# Substitutions in a minibinder against a Rho-binding antiterminator

The target was the Rho-binding antiterminator from Cytophagales.

Target sequence: MSTDYTPIDCHFYDLLEAAATLRRRVDLQYFNDLRQLCLASGVIDTLLVRDKVEYMRLKSGEEIRLDHIIRLDDTPAPAYADFPDFSLGC

Starting binder sequence: NNSKISPKKQEEIFNQLIKWFERQVKEGQPRDAFEIIENVLKQNGFSPEFYEKVESELEKILA

Folding the sequences together gives this model.
Amino acid sequence: MSTDYTPIDCHFYDLLEAAATLRRRVDLQYFNDLRQLCLASGVIDTLLVRDKVEYMRLKSGEEIRLDHIIRLDDTPAPAYADFPDFSLGC
Amino acid sequence: NNSKISPKKQEEIFNQLIKWFERQVKEGQPRDAFEIIENVLKQNGFSPEFYEKVESELEKILA
Repeated sequence: MSTDYTPIDCHFYDLLEAAATLRRRVDLQYFNDLRQLCLASGVIDTLLVRDKVEYMRLKSGEEIRLDHIIRLDDTPAPAYADFPDFSLGC
Repeated sequence: NNSKISPKKQEEIFNQLIKWFERQVKEGQPRDAFEIIENVLKQNGFSPEFYEKVESELEKILA
């Protein structure tokens, strides 16, 4: 997979970590490796690092690069602050 | 055209996509950003007219 990971904003990371620690359900908007919008809902199993790339693993087993996350619930990642809320996506 | 999205909301989406894209050209990955926008427009069933309007503006910004 790509080696061009960009670390996300530390405050946004803390929001993801808090949600994972609390085991609460979250709604996520992210783009996949084909740059398609995806929607997911579930509980975050863990945050992990592999080859200096940070991932989120959902209880479903799905793994999402943290730098591909557009929005956590109603909070956009800072890199996507201007990006529209596409609740209609994949 | 997407009948579930009002004209006001469509204009808002247009302006947001353009603003986000302009930032990607300046500070990010414009090629990846272009592809993301194309994908979300196709995935959300926007009219061909809206798709062409957005794409035309993106190409203008890249020029």

All structures and changes in binding were computed predictions, not laboratory measurements.

## The contacts around target Pro84 and Arg35

Trial 1 applied p.Gln16Ile to the starting design, the first template. Gln16, in the binder's first helix, rested against target Pro84. The modelled interaction became much weaker. The binder could not be placed reliably, so no contacts were available to explain the loss.

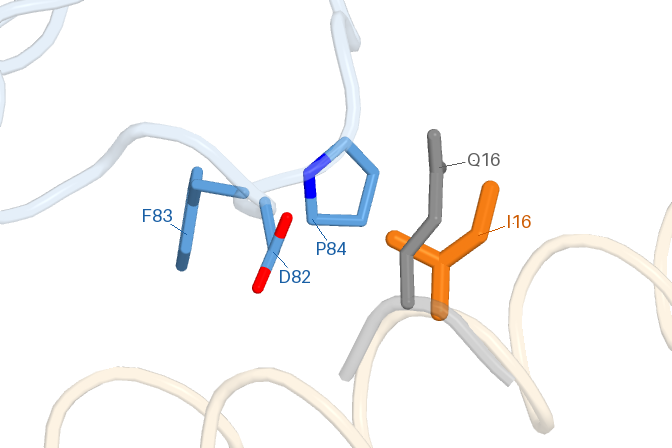
Binder p.Gln16Ile, with the old side chain in gray, the new one in orange, and target Asp82, Phe83 and Pro84 in blue. Throughout, dashed lines are the polar contacts of just the one model drawn; some don't hold up in repeat predictions, and the text doesn't count them.

Trial 2 was p.Arg23Gln/p.Asn39Ser. Binder Arg23 formed a salt bridge with target Asp82 and a hydrogen bond to the Ala79 backbone. In the second helix, Asn39 bonded to the backbone of target Leu34 and Arg35 and touched Gln36. The pair was predicted to impair binding. Gln23 had no lasting partner and Ser39 kept only Arg35, so either loss of polar contacts could have been responsible.

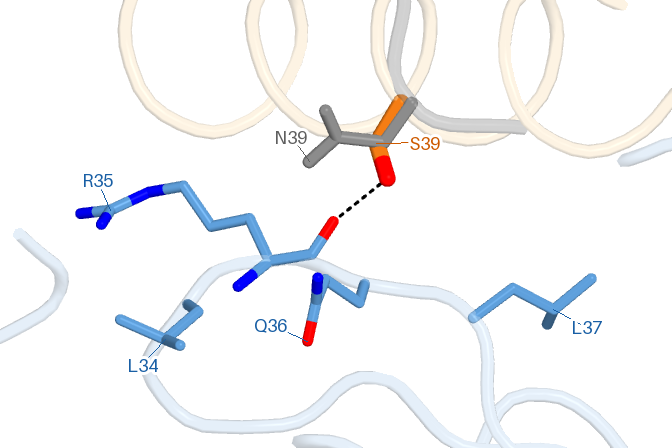
Binder p.Asn39Ser beside target Leu34, Arg35, Gln36 and Leu37.

## The target's tail around Phe86

Trial 3 introduced p.Asn2Tyr/p.Asn44Gln. Asn2, in the binder's N-terminal loop, had no consistent contact, while second-helix Asn44 lay against target Phe86. The modelled interaction grew stronger, and this design became the template. Tyr2 lay against target Phe86 and Gly89 and hydrogen-bonded to their backbones, while Gln44 stayed on Phe86. The added hold on the tail was a plausible cause, although the substitutions were not separated here.

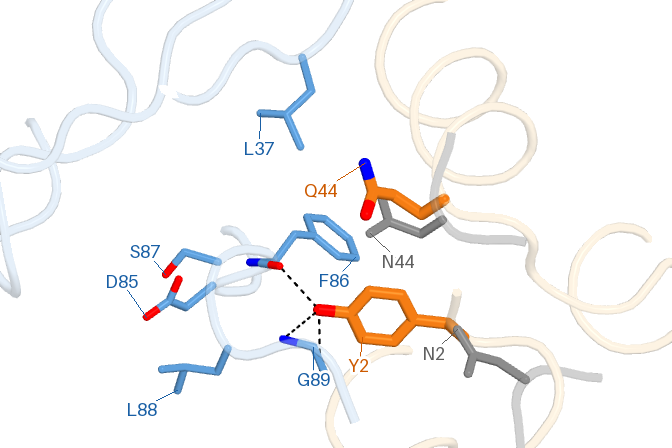
Binder p.Asn2Tyr/p.Asn44Gln with target Leu37 and Asp85 through Gly89.

Trial 4, p.Tyr2Leu, replaced the tyrosine on target Phe86 and Gly89. Predicted binding weakened. Leu2 did not settle on the target, suggesting that a hydrophobic side chain could not stand in for tyrosine's ring and hydroxyl.

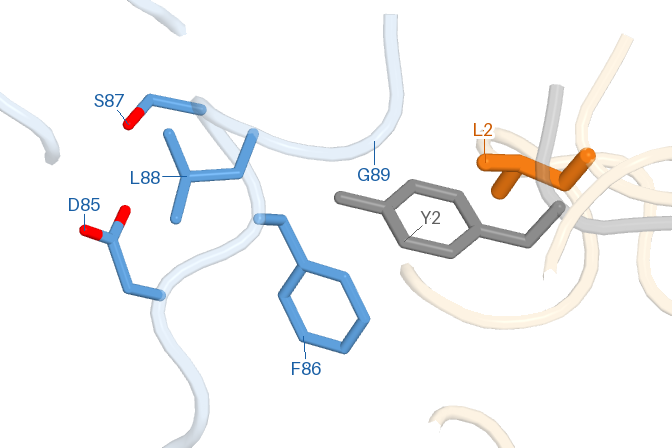
Binder p.Tyr2Leu near target Phe86 and Gly89.

## The polar edges at target Ala79, Asp82 and Arg35

In trial 5, p.Arg23Gln/p.Asp32Asn neutralized two binder charges. In this template, Arg23 paired with target Asp82 and bonded to the Ala81 backbone, and second-helix Asp32 paired with target Arg35. The modelled interaction was essentially unchanged, and the template was kept. Gln23 disengaged, but Asn32 hydrogen-bonded to Arg35 and binder Asn39 recovered backbone bonds lost in trial 3. Either the salt bridges were dispensable or these gains offset them.

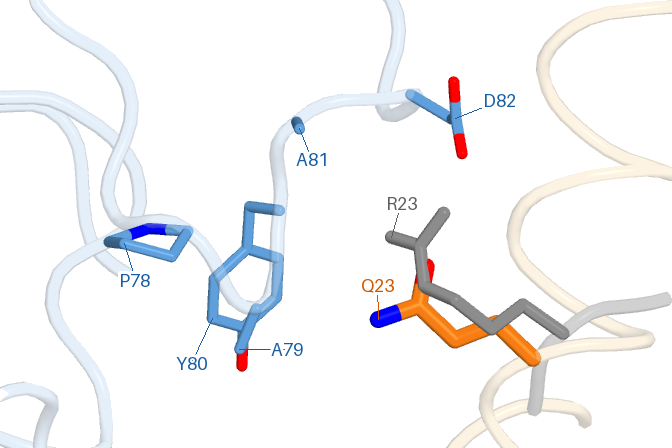
Binder p.Arg23Gln beside target Pro78 through Asp82.

Trial 6, p.Glu35Asp, shortened a second-helix residue that lay along target Arg35 and formed a salt bridge with it. Predicted binding stayed about level, and the substitution was not adopted. Asp35 kept the charge pair without the packing, so glutamate's extra length seemed to contribute little.

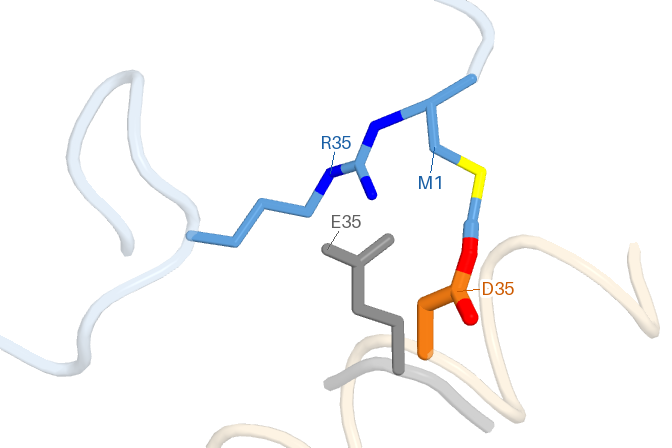
Binder p.Glu35Asp with target Met1 and Arg35.

Trial 7 made p.Gln24His in the first helix, where Gln24 only grazed target Ala79. This was predicted to impair binding. His24 gained a hydrogen bond to the Ala79 backbone, while binder Ile13 left target Pro84. The ring may have shifted the helix, but the contacts gave no firm explanation.

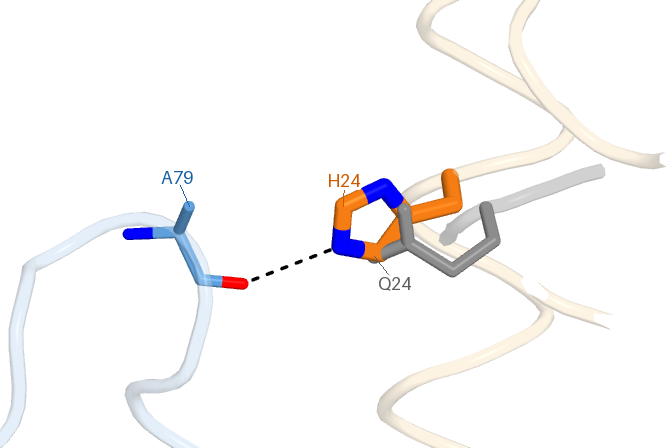
Binder p.Gln24His next to target Ala79.

## The length of the target's C-terminal loop

Trial 8 combined p.Tyr2Glu/p.Gln16Trp. Binder Tyr2 held target Phe86 and Gly89, and binder Gln16 touched target Pro84. Predicted binding fell sharply, and no dependable arrangement of the complex emerged. A charge facing Phe86 or extra bulk beside Pro84 could each have done harm.

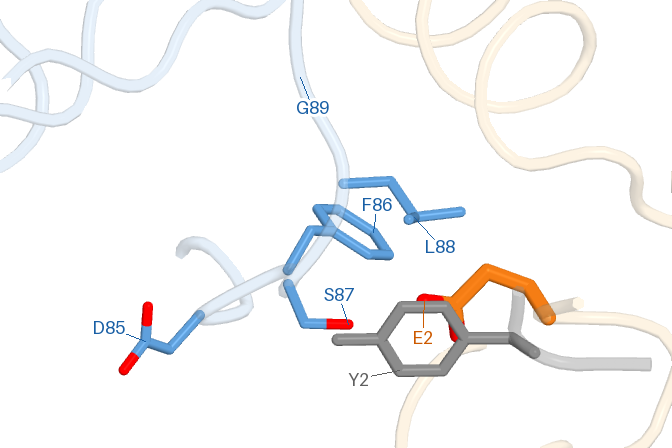
Binder p.Tyr2Glu with target Asp85 through Gly89.

Trial 9, p.Leu17Ile/p.Arg23Glu, altered the first helix, where Leu17 touched target Pro84 and Arg23 engaged target Ala81 and Asp82. The modelled interaction got weaker. Ile17 still reached Pro84, though binder Ile13 no longer did, and Glu23 sat close to the similarly charged Asp82. Repulsion was a likely contributor, since a neutral residue had been tolerated in trial 5.

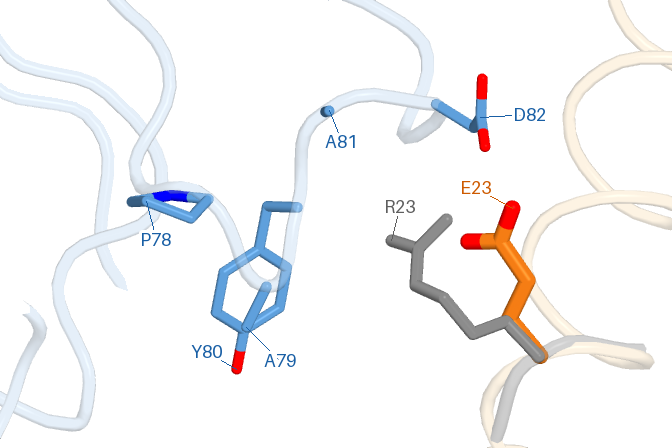
Binder p.Arg23Glu near target Ala81 and Asp82.

Trial 10 was p.Trp20Glu. From the first helix, Trp20 nestled against target Tyr80, Asp82 and Phe83 and hydrogen-bonded to the Ala79 backbone. The substitution impaired predicted binding. The binder docked differently, with Glu20 against target Arg24. A small acidic side chain probably could not replace an indole that both covered aromatic neighbours and donated a hydrogen bond.

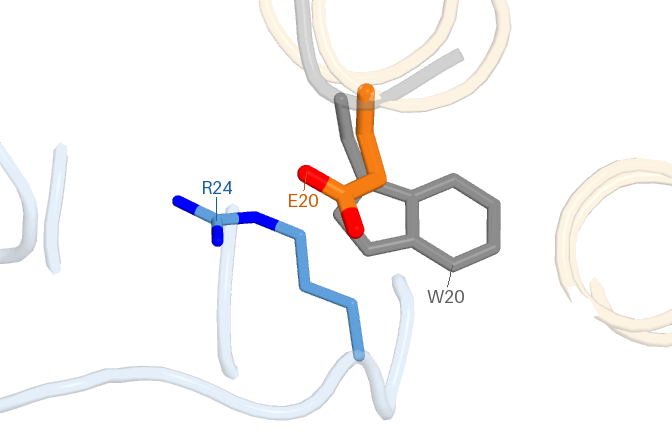
Binder p.Trp20Glu with target Arg24, the old binder overlaid on the new pose.

## The hydrophobic surface at target Leu37, Pro84 and Phe86

Trial 11, p.Gln44Ala, trimmed a binder side chain that leaned on target Phe86. The result was a weaker modelled interaction. Ala44 hardly reached the ring, which suggested that this position needed enough length to cover it.

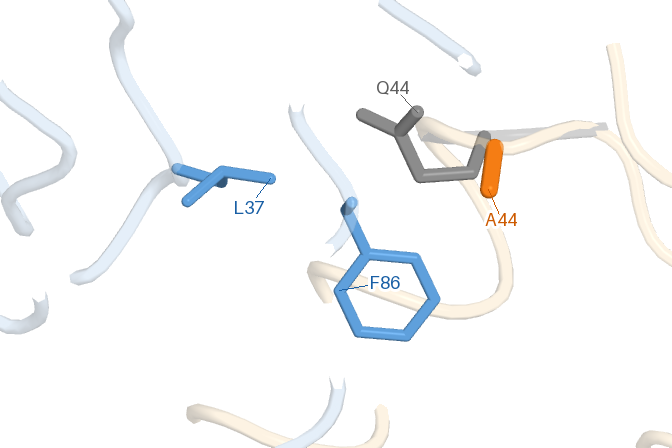
Binder p.Gln44Ala beside target Leu37 and Phe86.

In trial 12, p.Tyr2Leu/p.Leu17Val changed the binder's tyrosine on target Phe86 and Gly89 and its leucine on target Pro84. The modelled interaction weakened greatly. Leu2 again found no stable partner, Val17 touched Pro84 and Phe86, and binder Ile13 lost Pro84. The drop exceeded that for p.Tyr2Leu alone, implicating valine, which is shorter than leucine and less suited to helices.

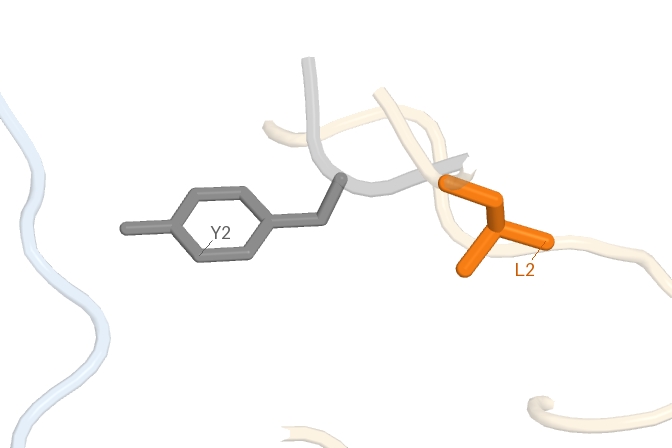
Binder p.Tyr2Leu, with the old binder overlaid on the new pose and no target residue near enough to draw.

Trial 13 brought p.Asp32Lys/p.Gln43Ile into the second helix. Asp32 paired with target Arg35, while Gln43 touched target Leu37 and bonded to its backbone. Binding was predicted to suffer. Lys32 made no persistent contact, and Ile43 met Leu37 and Phe86 without the hydrogen bond. The added hydrophobic contact apparently did not repay the lost polar ones.

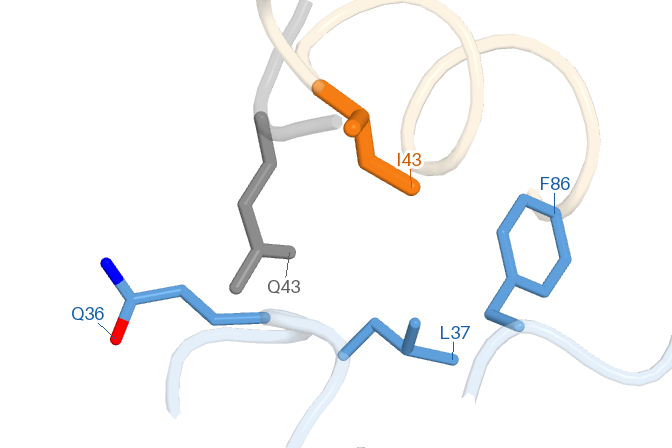
Binder p.Gln43Ile with target Gln36, Leu37 and Phe86.

Trial 14, p.Tyr2His/p.Leu17Val, again replaced the binder residues on target Phe86 and Gly89 and on target Pro84. It was predicted to impair binding severely. His2 did not engage the tail, Val17 touched Pro84 and Phe86, and binder Trp20 lost its bond to target Ala79. Alongside valine, histidine seemed no better a replacement for tyrosine than leucine had been.

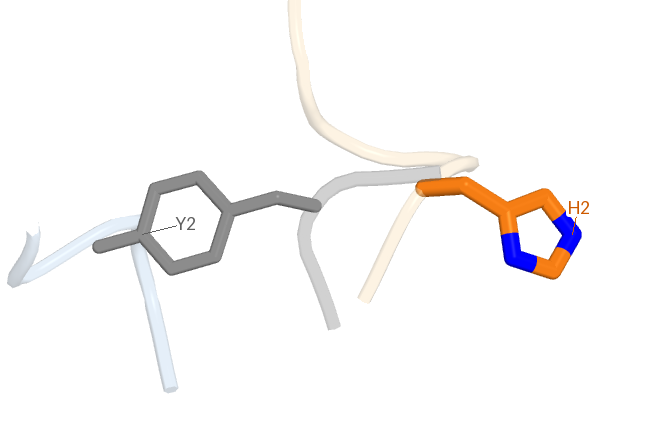
Binder p.Tyr2His, with the old binder superimposed on the new pose and no target residue within drawing range.

Trial 15 was p.Tyr2Phe/p.Lys19Arg. Binder Tyr2 bonded to the backbone of target Phe86 and Gly89, and first-helix Lys19 formed a salt bridge with target Asp82. The modelled interaction became weaker. Phe2 touched only Phe86, with no hydrogen bonds, and Arg19 touched Asp82 without the salt bridge. The missing hydroxyl was a plausible cause, though not isolated.

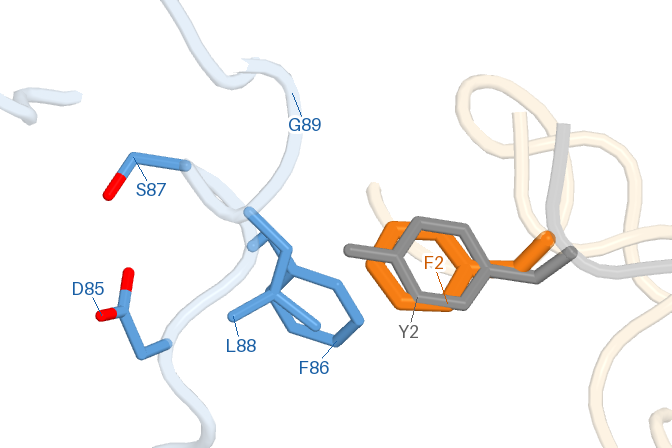
Binder p.Tyr2Phe near target Phe86 and Gly89.

## The target's strand residues Phe31 and Arg35 and the neighbouring loop

Trial 16 introduced p.Gln29Lys/p.Ile36Met. Gln29, in the loop between the binder's helices, had no regular partner, and second-helix Ile36 touched target Phe31 and Phe83. The pair was predicted to improve binding and was carried into the template. Lys29 hydrogen-bonded to target Thr6, and Met36 lay against target Phe31 and Arg35. Binder Asn39 also regained its backbone bonds. Lysine's reach, methionine's flexibility or both may have helped.

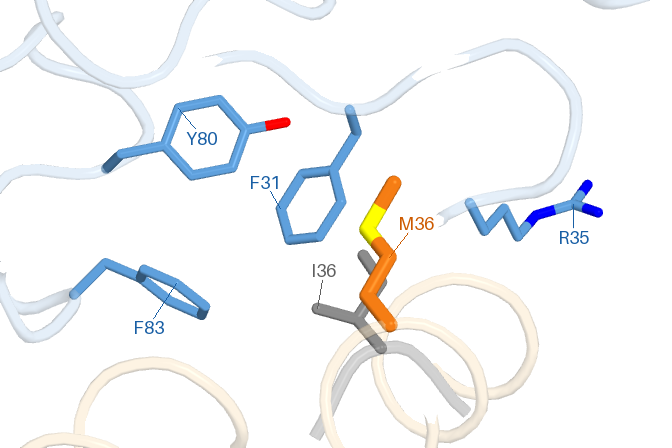
Binder p.Ile36Met among target Phe31, Arg35, Tyr80 and Phe83.

Trial 17, p.Gln16Trp/p.Val40Tyr, enlarged two binder residues: Gln16 on target Pro84, and second-helix Val40 among target Phe31, Phe83 and Phe86. A far weaker modelled interaction followed. Trp16 spread over target Asp82 to Pro84, and Tyr40 met Leu37, Phe83, Pro84 and Phe86, but binder Lys19 and Trp20 both lost Asp82. The large rings may have pushed the target's loop out of place.

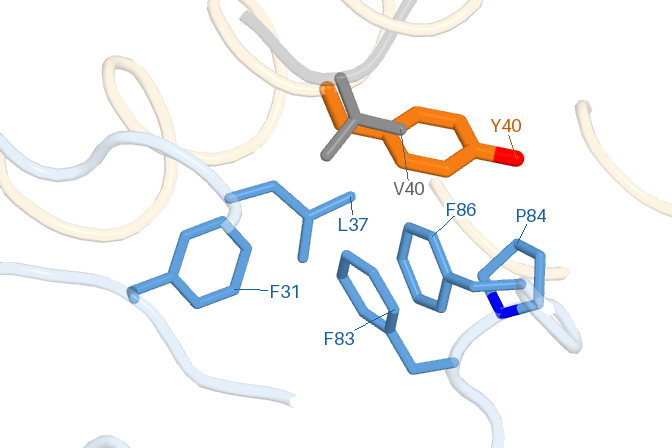
Binder p.Val40Tyr among target Phe31, Leu37, Phe83, Pro84 and Phe86.

Trial 18, p.Glu35Leu, replaced the binder glutamate that lay along target Arg35 and paired with its charge. The modelled interaction got stronger, and Leu35 joined the template. It stayed against Arg35 without a salt bridge, and binder Ile13 returned to target Pro84. Leucine probably suited the arginine's hydrocarbon stem, while binder Asp32 still supplied a countercharge.

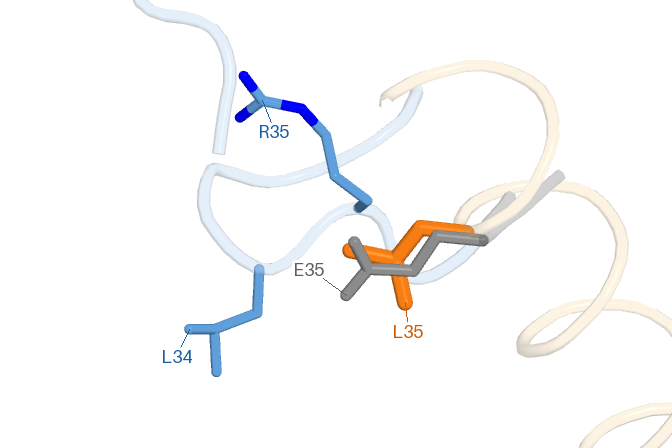
Binder p.Glu35Leu beside target Leu34 and Arg35.

Trial 19 was p.Lys19Arg/p.Lys42Arg. Binder Lys19 paired with target Asp82, and second-helix Lys42 had no sustained contact. Predicted binding hardly moved, and the template stood. Arg19 touched Asp82 without a salt bridge, and Arg42 remained unengaged. That bridge therefore seemed to matter little, pointing to p.Tyr2Phe as the likelier cause in trial 15.

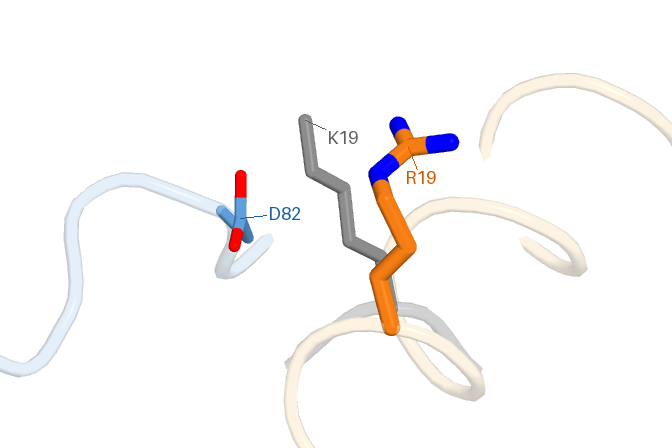
Binder p.Lys19Arg next to target Asp82.

## The whole interface

The best design came from trial 18 and carried p.Asn2Tyr/p.Gln29Lys/p.Glu35Leu/p.Ile36Met/p.Asn44Gln. Its interface was modelled with confidence, and its predicted binding was far stronger than that of the starting design.

Final binder sequence: NYSKISPKKQEEIFNQLIKWFERQVKEGKPRDAFLMIENVLKQQGFSPEFYEKVESELEKILA

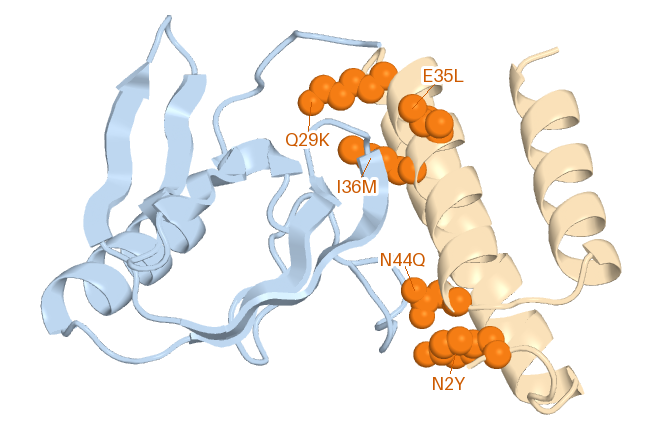
The final complex, with the target in pale blue, the binder in pale orange, and side chains that differ from the start as orange spheres.

The predictions favored a binder that covered the target's C-terminal loop and adjacent strand residues with well-fitted hydrophobic side chains. Binder Trp20 lay on target Tyr80 and Phe83, binder Ile13 and Leu17 on target Pro84, and binder Val40 among target Phe31, Leu37, Phe83 and Phe86. Beside Phe86, glutamine was preferred to alanine at binder position 44. Every variant that replaced Tyr2 fared worse, although in the final model the tyrosine kept only its packing against Phe86, leaving the role of its hydrogen bonds uncertain.

Around target Arg35, the favored arrangement was nonpolar cover from binder Leu35 and Met36, with Asp32 as the acidic partner. Met36 was only tested together with Lys29, which reached target Thr6. The amides of binder Asn39 and Gln43 supplied hydrogen bonds to the target's backbone.

The predictions argued against an acid at binder position 20, histidine at 24, and isoleucine at 16. On the evidence of paired substitutions, they also disfavored large rings at 16 and 40, β-branched residues at 17, loss of the amides at 39 and 43, and like charges facing target Asp82 or Arg35. Individual salt bridges often appeared expendable, and extra contacts alone did not ensure stronger predicted binding.